Designing a minibinder for grapevine actin-depolymerizing factor

The target is actin-depolymerizing factor from Vitis vinifera.

Target sequence: MSFRGLNASSGMGVADHSKNTFLELKRKKVHRYVIFKIDEKKKEVVVEKTGGPAESFDEFAAALPENDCRYAVYDFDFVTSENCQKSKIFFIAWSPDSSRIRAKMLYATSKERFRRELDGVHYEIQATDPTEMDLEVLRERAH

Starting binder sequence: QLTFAELRRRAEEAARVLRAEGLTVEVKQDDGGSFELTIRGMDPLDDETLRRAYRAIQEFQQAQ

Folding the sequences together gives this model.
Amino acid sequence: MSFRGLNASSGMGVADHSKNTFLELKRKKVHRYVIFKIDEKKKEVVVEKTGGPAESFDEFAAALPENDCRYAVYDFDFVTSENCQKSKIFFIAWSPDSSRIRAKMLYATSKERFRRELDGVHYEIQATDPTEMDLEVLRERAH
Amino acid sequence: QLTFAELRRRAEEAARVLRAEGLTVEVKQDDGGSFELTIRGMDPLDDETLRRAYRAIQEFQQAQ
């Protein structure tokens, strides 16, 4: 359960392209994932990279930088025991311990406003190292 | 689950800690009954100060 009732803000905006790319993932299912970064010059969250539906979770995880922060959304598809196809959208706050503290602060204080722009996210994961980037973590939360 | 009084107390405590570290913090109640801290002034602070501020933010963003 994410923390309710206390939010931080740094004043970073969200680029229109970021919102539209999220909607493409959510509505059109054309992206398996979207990786976002904060562009400090523009003071906005922007798209850095997208991955198609055929990319694996491991390929997504490998695209995250080892020593810098990112946000991401990942469309987790699965089949229930009743043979129903389901999709759950995960928001991932990638903040590895080796990141510069200024990046950690900036991403921590910009997250809630960015999350508010992404209607239809089902789950949130805070990841601080590669071992936390495990598909089984997503599967367990999605049930 | 947190009451409104508990949320307000946590927001005010976080603001005090962050202001003591040299950040400018405005506390506002939003439409959903949550509290939002608007945080400015990070650029001139050194890394050790930012680490203490980061820890304080992490503690208040946890659902506990």
């Amino acid at each position: 359960m994410s923390f309710r009732g206390l939010n931080a803000s740094s004043g970073m905006g969200v680029a229109d392209h970021s919102k539209n790319t999220f909607l493409e993932l959510k509505r059109k299912k054309v992206h398996r994932y979207v990786i976002f970064k904060i562009d400090e010059k523009k003071k906005e969250v922007v798209v850095e990279k997208t991955g198609g539906p055929a990319e694996s979770f491991d390929e997504f995880a490998a695209a995250l930088p080892e020593n810098d922060c990112r946000y991401a959304v990942y469309d987790f598809d699965f089949v229930t025991s009743e043979n129903c196809q389901k999709s759950k959208i995960f928001f991932i706050a990638w903040s590895p311990d080796s990141s510069r503290i200024r990046a950690k602060m900036l991403y921590a204080t910009s997250k809630e406003r960015f999350r508010r722009e992404l209607d239809g996210v089902h789950y949130e994961i805070q990841a601080t190292d590669p071992t936390e980037m495990d598909l089984e973590v997503l599967r367990e939360r999605a049930h | 689950q947190l009451t409104f009084a508990e949320l307000r107390r946590r927001a005010e405590e976080a603001a005090r800690v962050l202001r003591a570290e040299g950040l400018t913090v405005e506390v506002k109640q939003d439409d959903g009954g949550s509290f939002e801290l608007t945080i400015r002034g990070m650029d001139p602070l050194d890394d050790e100060t930012l680490r203490r501020a980061y820890r304080a933010i992490q503690e208040f963003q946890q659902a506990q």

All structures and outcomes here are a model's predictions, plausible but untested by experiment.

The first mutant, Asp43Glu + Ile57Tyr, is expected to help and becomes the running best. On the binder's second helix, Ile57 rests against target Met105, whereas the longer tyrosine reaches target Ala8, Ala108 and Thr109. These small side chains plausibly leave room for a broad ring. Binder loop residue 43 keeps its backbone hydrogen bond to target Arg102, so the tyrosine makes the more visible difference, though either substitution could contribute.

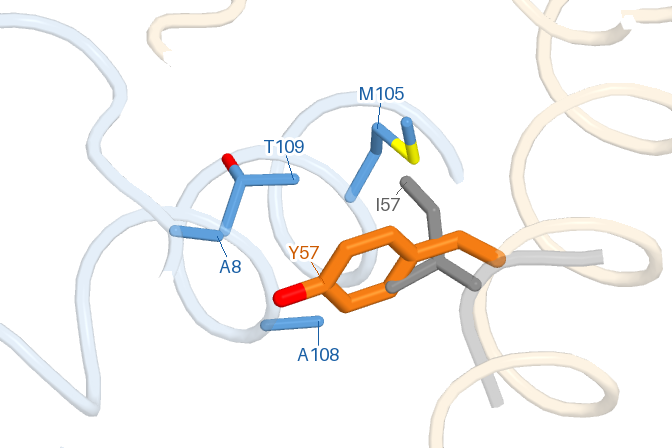
Ile57Tyr near target Ala8, Met105, Ala108 and Thr109, with the old side chain gray, the new one orange and target residues blue. Dashes in these pictures mark polar contacts in a single prediction; the discussion ignores those that don't recur across predictions.

Leu23Phe + Met42Ile + Arg51Glu comes out far behind in the prediction. In the running best, binder loop residue Leu23 grazes target Met105, Met42 lies against target Met105 and Leu106, and Arg51 leans on target Ile101. The model cannot place the mutant reliably, so there are no new contacts to show which substitution is responsible.

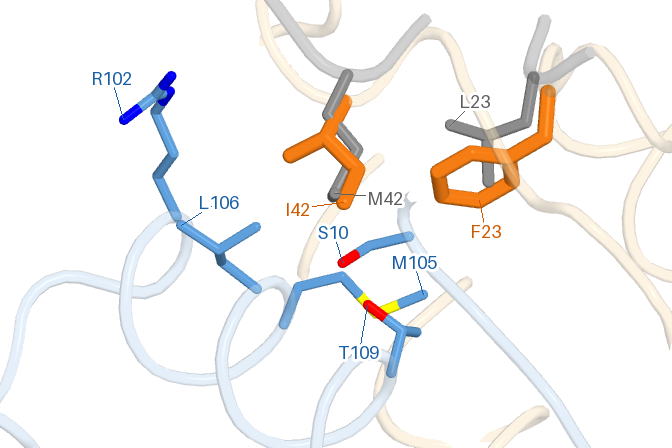
Met42Ile and Leu23Phe, with target Arg102, Met105 and Leu106.

With Asp30Trp + Leu37Tyr + Leu50Ile, predicted affinity is about the same, and the running best stays. On the binder's first strand, Trp30 gives up the aspartate's hydrogen bond to target Asn7 and salt bridge to target Arg116. On the second strand, Tyr37 keeps its backbone pairing and adds packing against target Asn7 and Ala8, while the helical Ile50 picks up target Met105. The extra packing may offset the lost polar contacts.

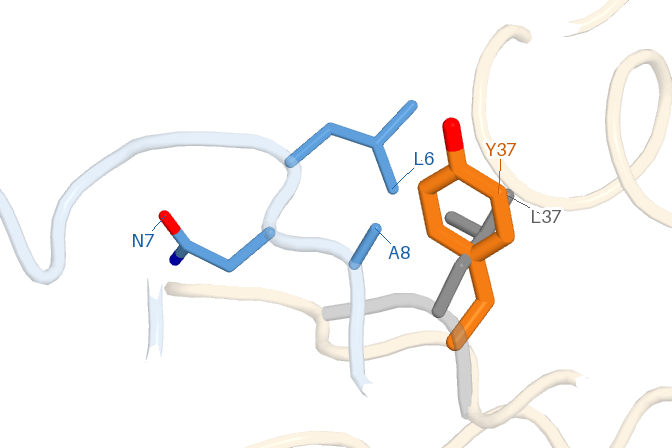
Leu37Tyr beside target Leu6, Asn7 and Ala8.

Leu7Lys + Ser34Thr + Met42Ile comes out level in the prediction and is not kept. Binder positions 7 and 34 have little contact with the target before or after. Ile42 preserves the methionine's backbone hydrogen bond to target Arg102 and its packing against target Met105 and Leu106, suggesting that this greasy patch accepts either hydrophobic side chain.

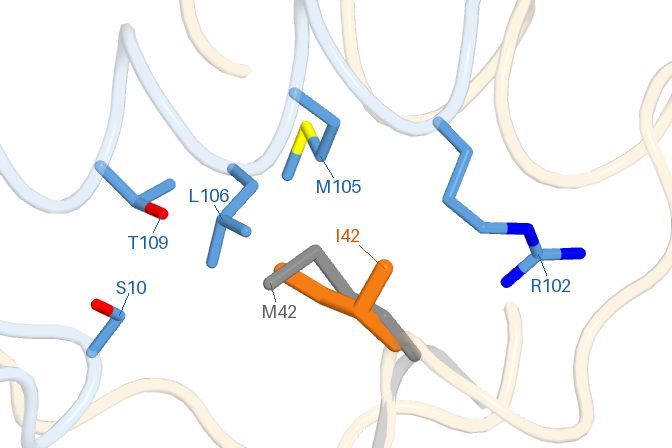
Met42Ile among target Arg102, Met105, Leu106 and Thr109.

Arg10Ala + Asp30Met + Gln61Arg comes out slightly ahead in the prediction, and all three substitutions carry forward. Near the end of the binder's second helix, Gln61 only brushes target Leu6. Arginine hydrogen bonds to that residue's backbone and pairs its positive charge with target Glu112. This may outweigh Met30 losing the aspartate's links to target Asn7 and Arg116. Binder position 10 stays at the fringe of the interface.

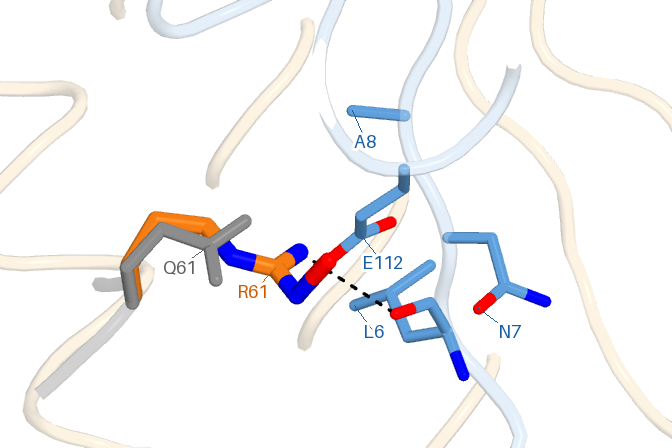
Gln61Arg with target Leu6, Asn7, Ala8 and Glu112.

Predicted affinity hardly moves with Ile39Val + Met42Ile + Arg51Glu, which is set aside. The smaller Val39 keeps the binder strand's pairing with target Ser9 and its packing against target Thr109. Ile42 still covers its hydrophobic patch, without the hydrogen bond to target Arg102, and Glu51 still meets target Ile101. Elsewhere, binder Tyr57 and Arg61 lose contacts with the target's helical surface, perhaps balanced by new binder contacts with target Arg4.

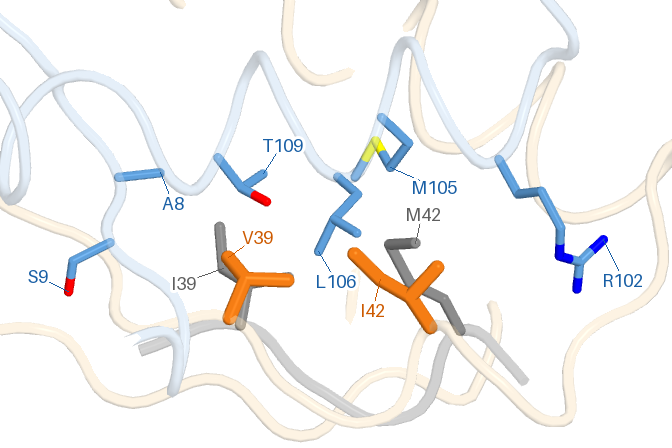
Met42Ile and Ile39Val, with target Ser9, Met105, Leu106 and Thr109.

Glu21Gln + Arg51Glu + Arg61Leu is expected to hurt. Binder position 21 makes no lasting contact either way, and position 51 remains against target Ile101. The clearest change is at binder position 61, where leucine gains a backbone hydrogen bond to target Arg4 but cannot reproduce arginine's polar links to target Leu6 and Glu112. That loss may contribute, although this mutant does not isolate it.

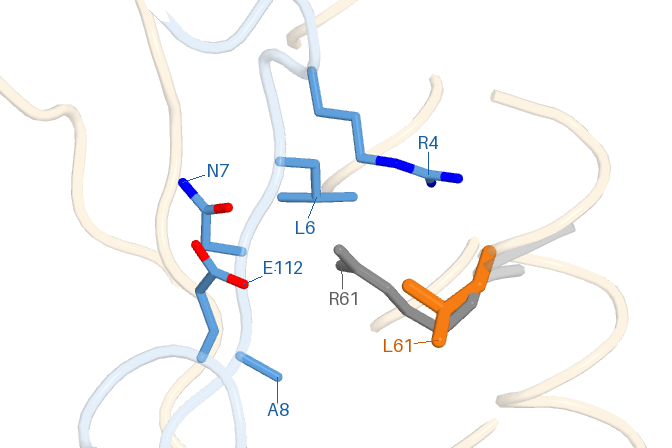
Arg61Leu with target Arg4, Leu6 and Glu112.

Ala10Tyr + Leu37Phe + Gln64Met roughly ties with the running best in the prediction and is dropped. Phe37 shifts its packing from target Leu6 to Ala8 while keeping the backbone hydrogen bonds to target Asn7 and Ser9. Such strand pairing uses main-chain atoms, which may explain why leucine, tyrosine and phenylalanine all fit here. At the binder's tail, Met64 trades target Arg4 for Phe3, and binder Tyr10 remains peripheral.

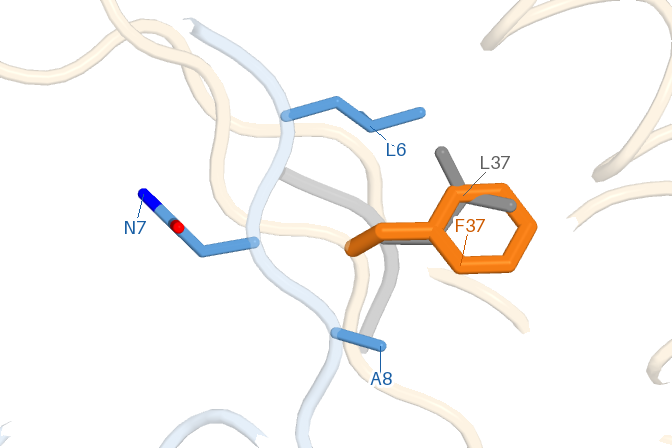
Leu37Phe alongside target Leu6, Asn7 and Ala8.

For Ala11Phe + Ser34Thr, predicted affinity is much lower. Beforehand, Ala11 on the binder's first helix just reaches target Leu6, and Ser34 sits against target Gly5. Afterward, no dependable complex emerges. Since Ser34Thr appeared earlier in a neutral mutant, suspicion falls on Phe11, whose ring may not fit a space occupied by alanine.

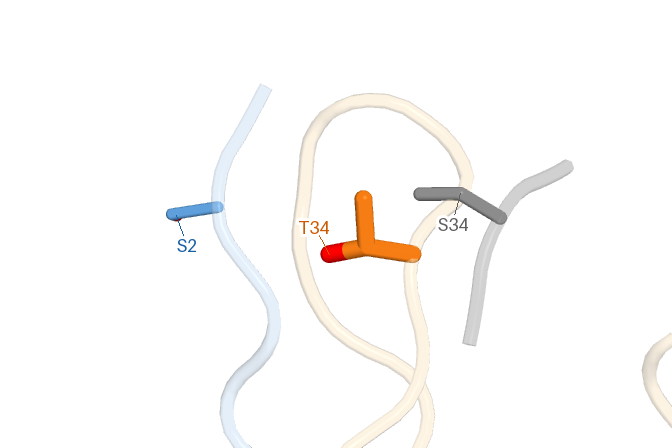
Ser34Thr near target Ser2, with the old binder laid onto the new pose.

Leu7Arg + Arg61Asn is expected to make little difference, and the running best stands. Binder Arg7 only skims target Arg4 and Gly5, where leucine lay against the glycine. The short, neutral Asn61 loses both the hydrogen bond to target Leu6 and the salt bridge to target Glu112. The contacts do not explain why this costs so little, but the bridge appears dispensable in this design.

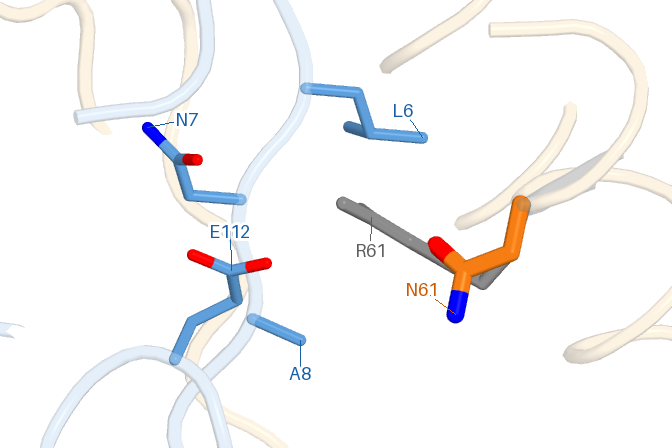
Arg61Asn with target Leu6, Asn7, Ala8 and Glu112.

Ile39Val + Glu48Ala + Arg61Gln also leaves predicted affinity about where it was, and is not adopted. Valine again holds target Ser9 and Thr109, and position 48 on the binder's second helix has no stable contact before or after. Returning to Gln61 removes the salt bridge, while the binder's first helix gains contacts with target Met1 and Phe3 that might compensate.

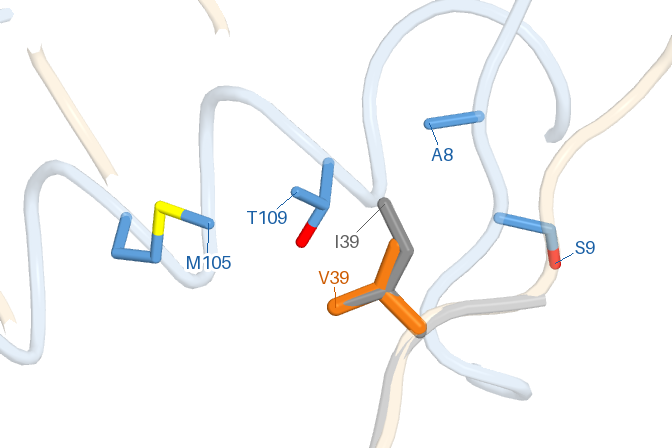
Ile39Val with target Ala8, Ser9, Met105 and Thr109.

Leu23Phe + Met42Ile is expected to hurt badly. Both original loop residues lie near target Met105, and with the pair replaced the model finds no trustworthy binding arrangement. Met42Ile has appeared in two neutral mutants, whereas both mutants containing Leu23Phe fall far behind. Phenylalanine is therefore the likelier cause, perhaps crowding the binder's loops on its own or together with Ile42.

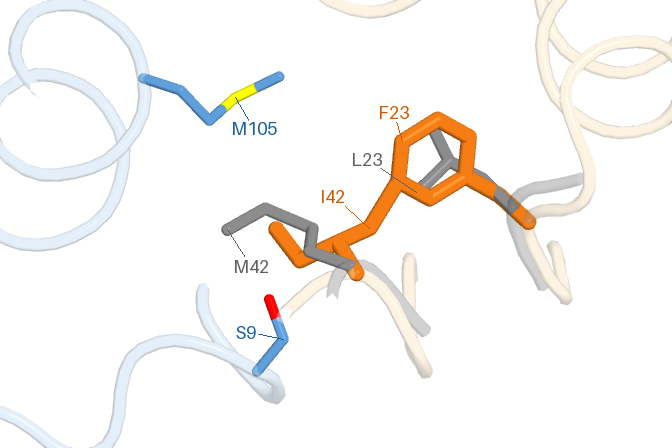
Met42Ile and Leu23Phe near target Ser9 and Met105, with the old binder laid onto the new pose.

With Leu7Arg + Glu13Thr + Ala53Gly, predicted affinity is slightly higher, making this the running best. Binder Arg7 loses leucine's contact with target Gly5, position 13 stays off the interface, and Gly53, like alanine, scarcely meets target Met105. The binder shifts, however: its Phe35 loses backbone pairing with target Gly5 and Asn7, and its Thr38 settles against target Ser10. No new side chain adds a contact, so the small benefit may be an indirect result of this repositioning.

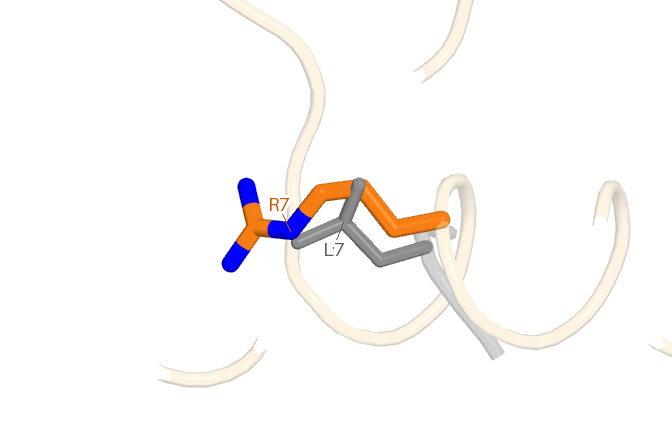
Leu7Arg, with the old binder laid onto the new pose and no target residue close enough to draw.

Arg51Ala + Tyr57Ile falls far behind in the prediction. Ala51 still touches target Ile101, but Ile57 retreats from target Ala108 and Thr109 to Met105. The binder moves, and its Leu50 and Arg61 lose packing against target Ile101 and Glu112, respectively. Together with the first mutant, this suggests that tyrosine's reach helps seat the helix, although shortening residue 51 may also matter.

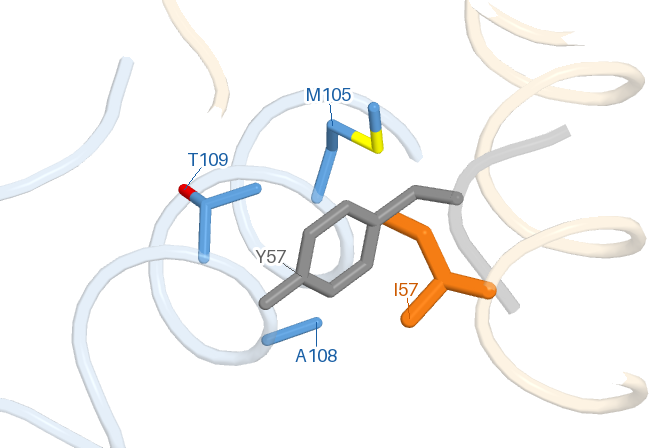
Tyr57Ile with target Met105, Ala108 and Thr109.

Glu43Asp + Glu48Ala lowers predicted affinity sharply. Binder Glu43 hardly reaches target Arg102, while the shorter aspartate forms a salt bridge with it and touches target Asn7. Yet binder Met42 loses its hydrogen bond to target Arg102 and its packing against target Leu106, and binder Ile39 leaves target Thr109. The new bridge may come at the expense of the loop's fit. Ala48 makes no lasting contact and was tolerated earlier, which points toward Asp43 without proving it responsible.

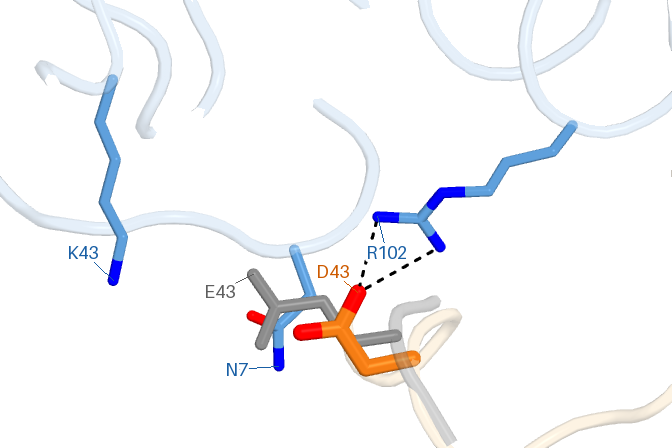
Glu43Asp with target Asn7, Lys43 and Arg102.

Thr38Asp + Met42Ile + Tyr57Val comes out behind in the prediction. Asp38 contacts target Ser9 instead of Ser10, and Ile42 exchanges target Leu106 for Thr109. Val57, like isoleucine before it, meets target Met105 rather than Ala108 and Thr109, and binder Arg61 loses its bridge to target Glu112. Removing the aromatic ring is again a plausible cause, though the other substitutions could share the blame.

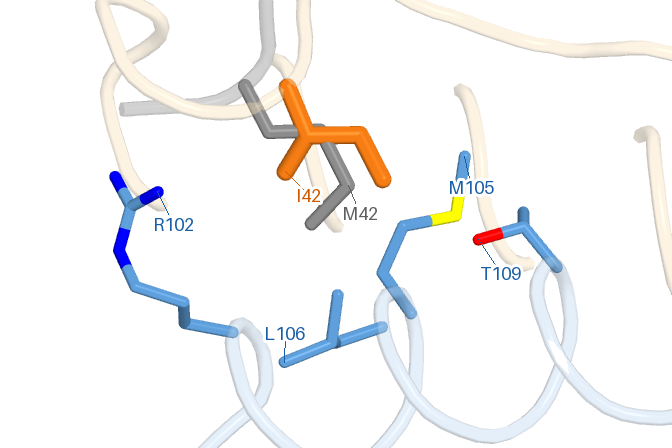
Met42Ile beside target Arg102, Met105, Leu106 and Thr109.

Met42Ile + Arg51Gln + Arg61Asn is expected to hurt a great deal. Ile42 and Gln51 retain their predecessors' contacts, but Asn61 lets go of target Glu112. Binder Glu36 also loses its salt bridge to target Arg116, which now has the like-charged binder Lys28 nearby. Arg61Asn was tolerated earlier, so arginine may matter more now that the shifted binder has less strand pairing, or the three substitutions may be harmful in combination.

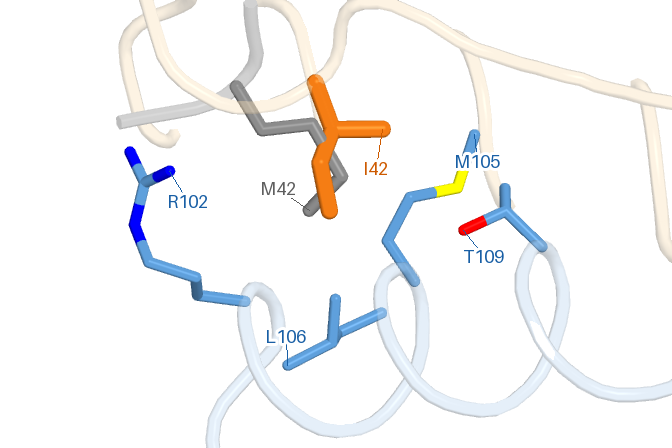
Met42Ile and the surrounding target Arg102, Met105, Leu106 and Thr109.

The best design overall carries Leu7Arg + Arg10Ala + Glu13Thr + Asp30Met + Asp43Glu + Ala53Gly + Ile57Tyr + Gln61Arg. It comes out far ahead of the starting binder in the prediction, and its interface is modelled with confidence.

Final binder sequence: QLTFAERRRAAETAARVLRAEGLTVEVKQMDGGSFELTIRGMEPLDDETLRRGYRAYQEFRQAQ

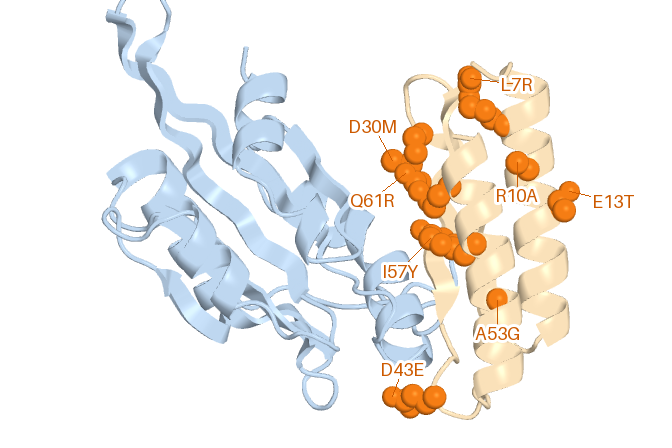
The final complex, with the target pale blue, the binder pale orange and side chains that differ from the start shown as orange spheres.

The predictions favor a binder that covers the target's helical surface from Ile101 to Arg116, with packing along most of it and complementary charges at one end. Binder Asp47, Leu50 and Arg51 gather around target Ile101, and binder Tyr54 spans target Ile101, Lys104, Met105 and Ala108. At binder position 57, designs with a tyrosine reaching target Ala108 and Thr109 fare better than those with isoleucine or valine. Beyond it, a positive Arg61 and a negative Glu36 on the binder meet target Glu112 and Arg116, though the value of Arg61 seems to depend on the rest of the design.

Along the binder's strand and loop, the predictions accept isoleucine or valine at 39 against target Thr109. A hydrophobic residue at 42 covers target Met105 and Leu106, with methionine retained and isoleucine sometimes tolerated. The backbones of binder residues 42 and 45 hold target Arg102, and designs with glutamate at 43 are favored over those with aspartate.

The substitutions to avoid appear to be phenylalanine at binder position 11 or 23, a smaller branched residue at 57, aspartate at 43 and, in the final arrangement, loss of arginine at 61. Every mutant combines several substitutions, so each of these preferences remains an inference from the predictions.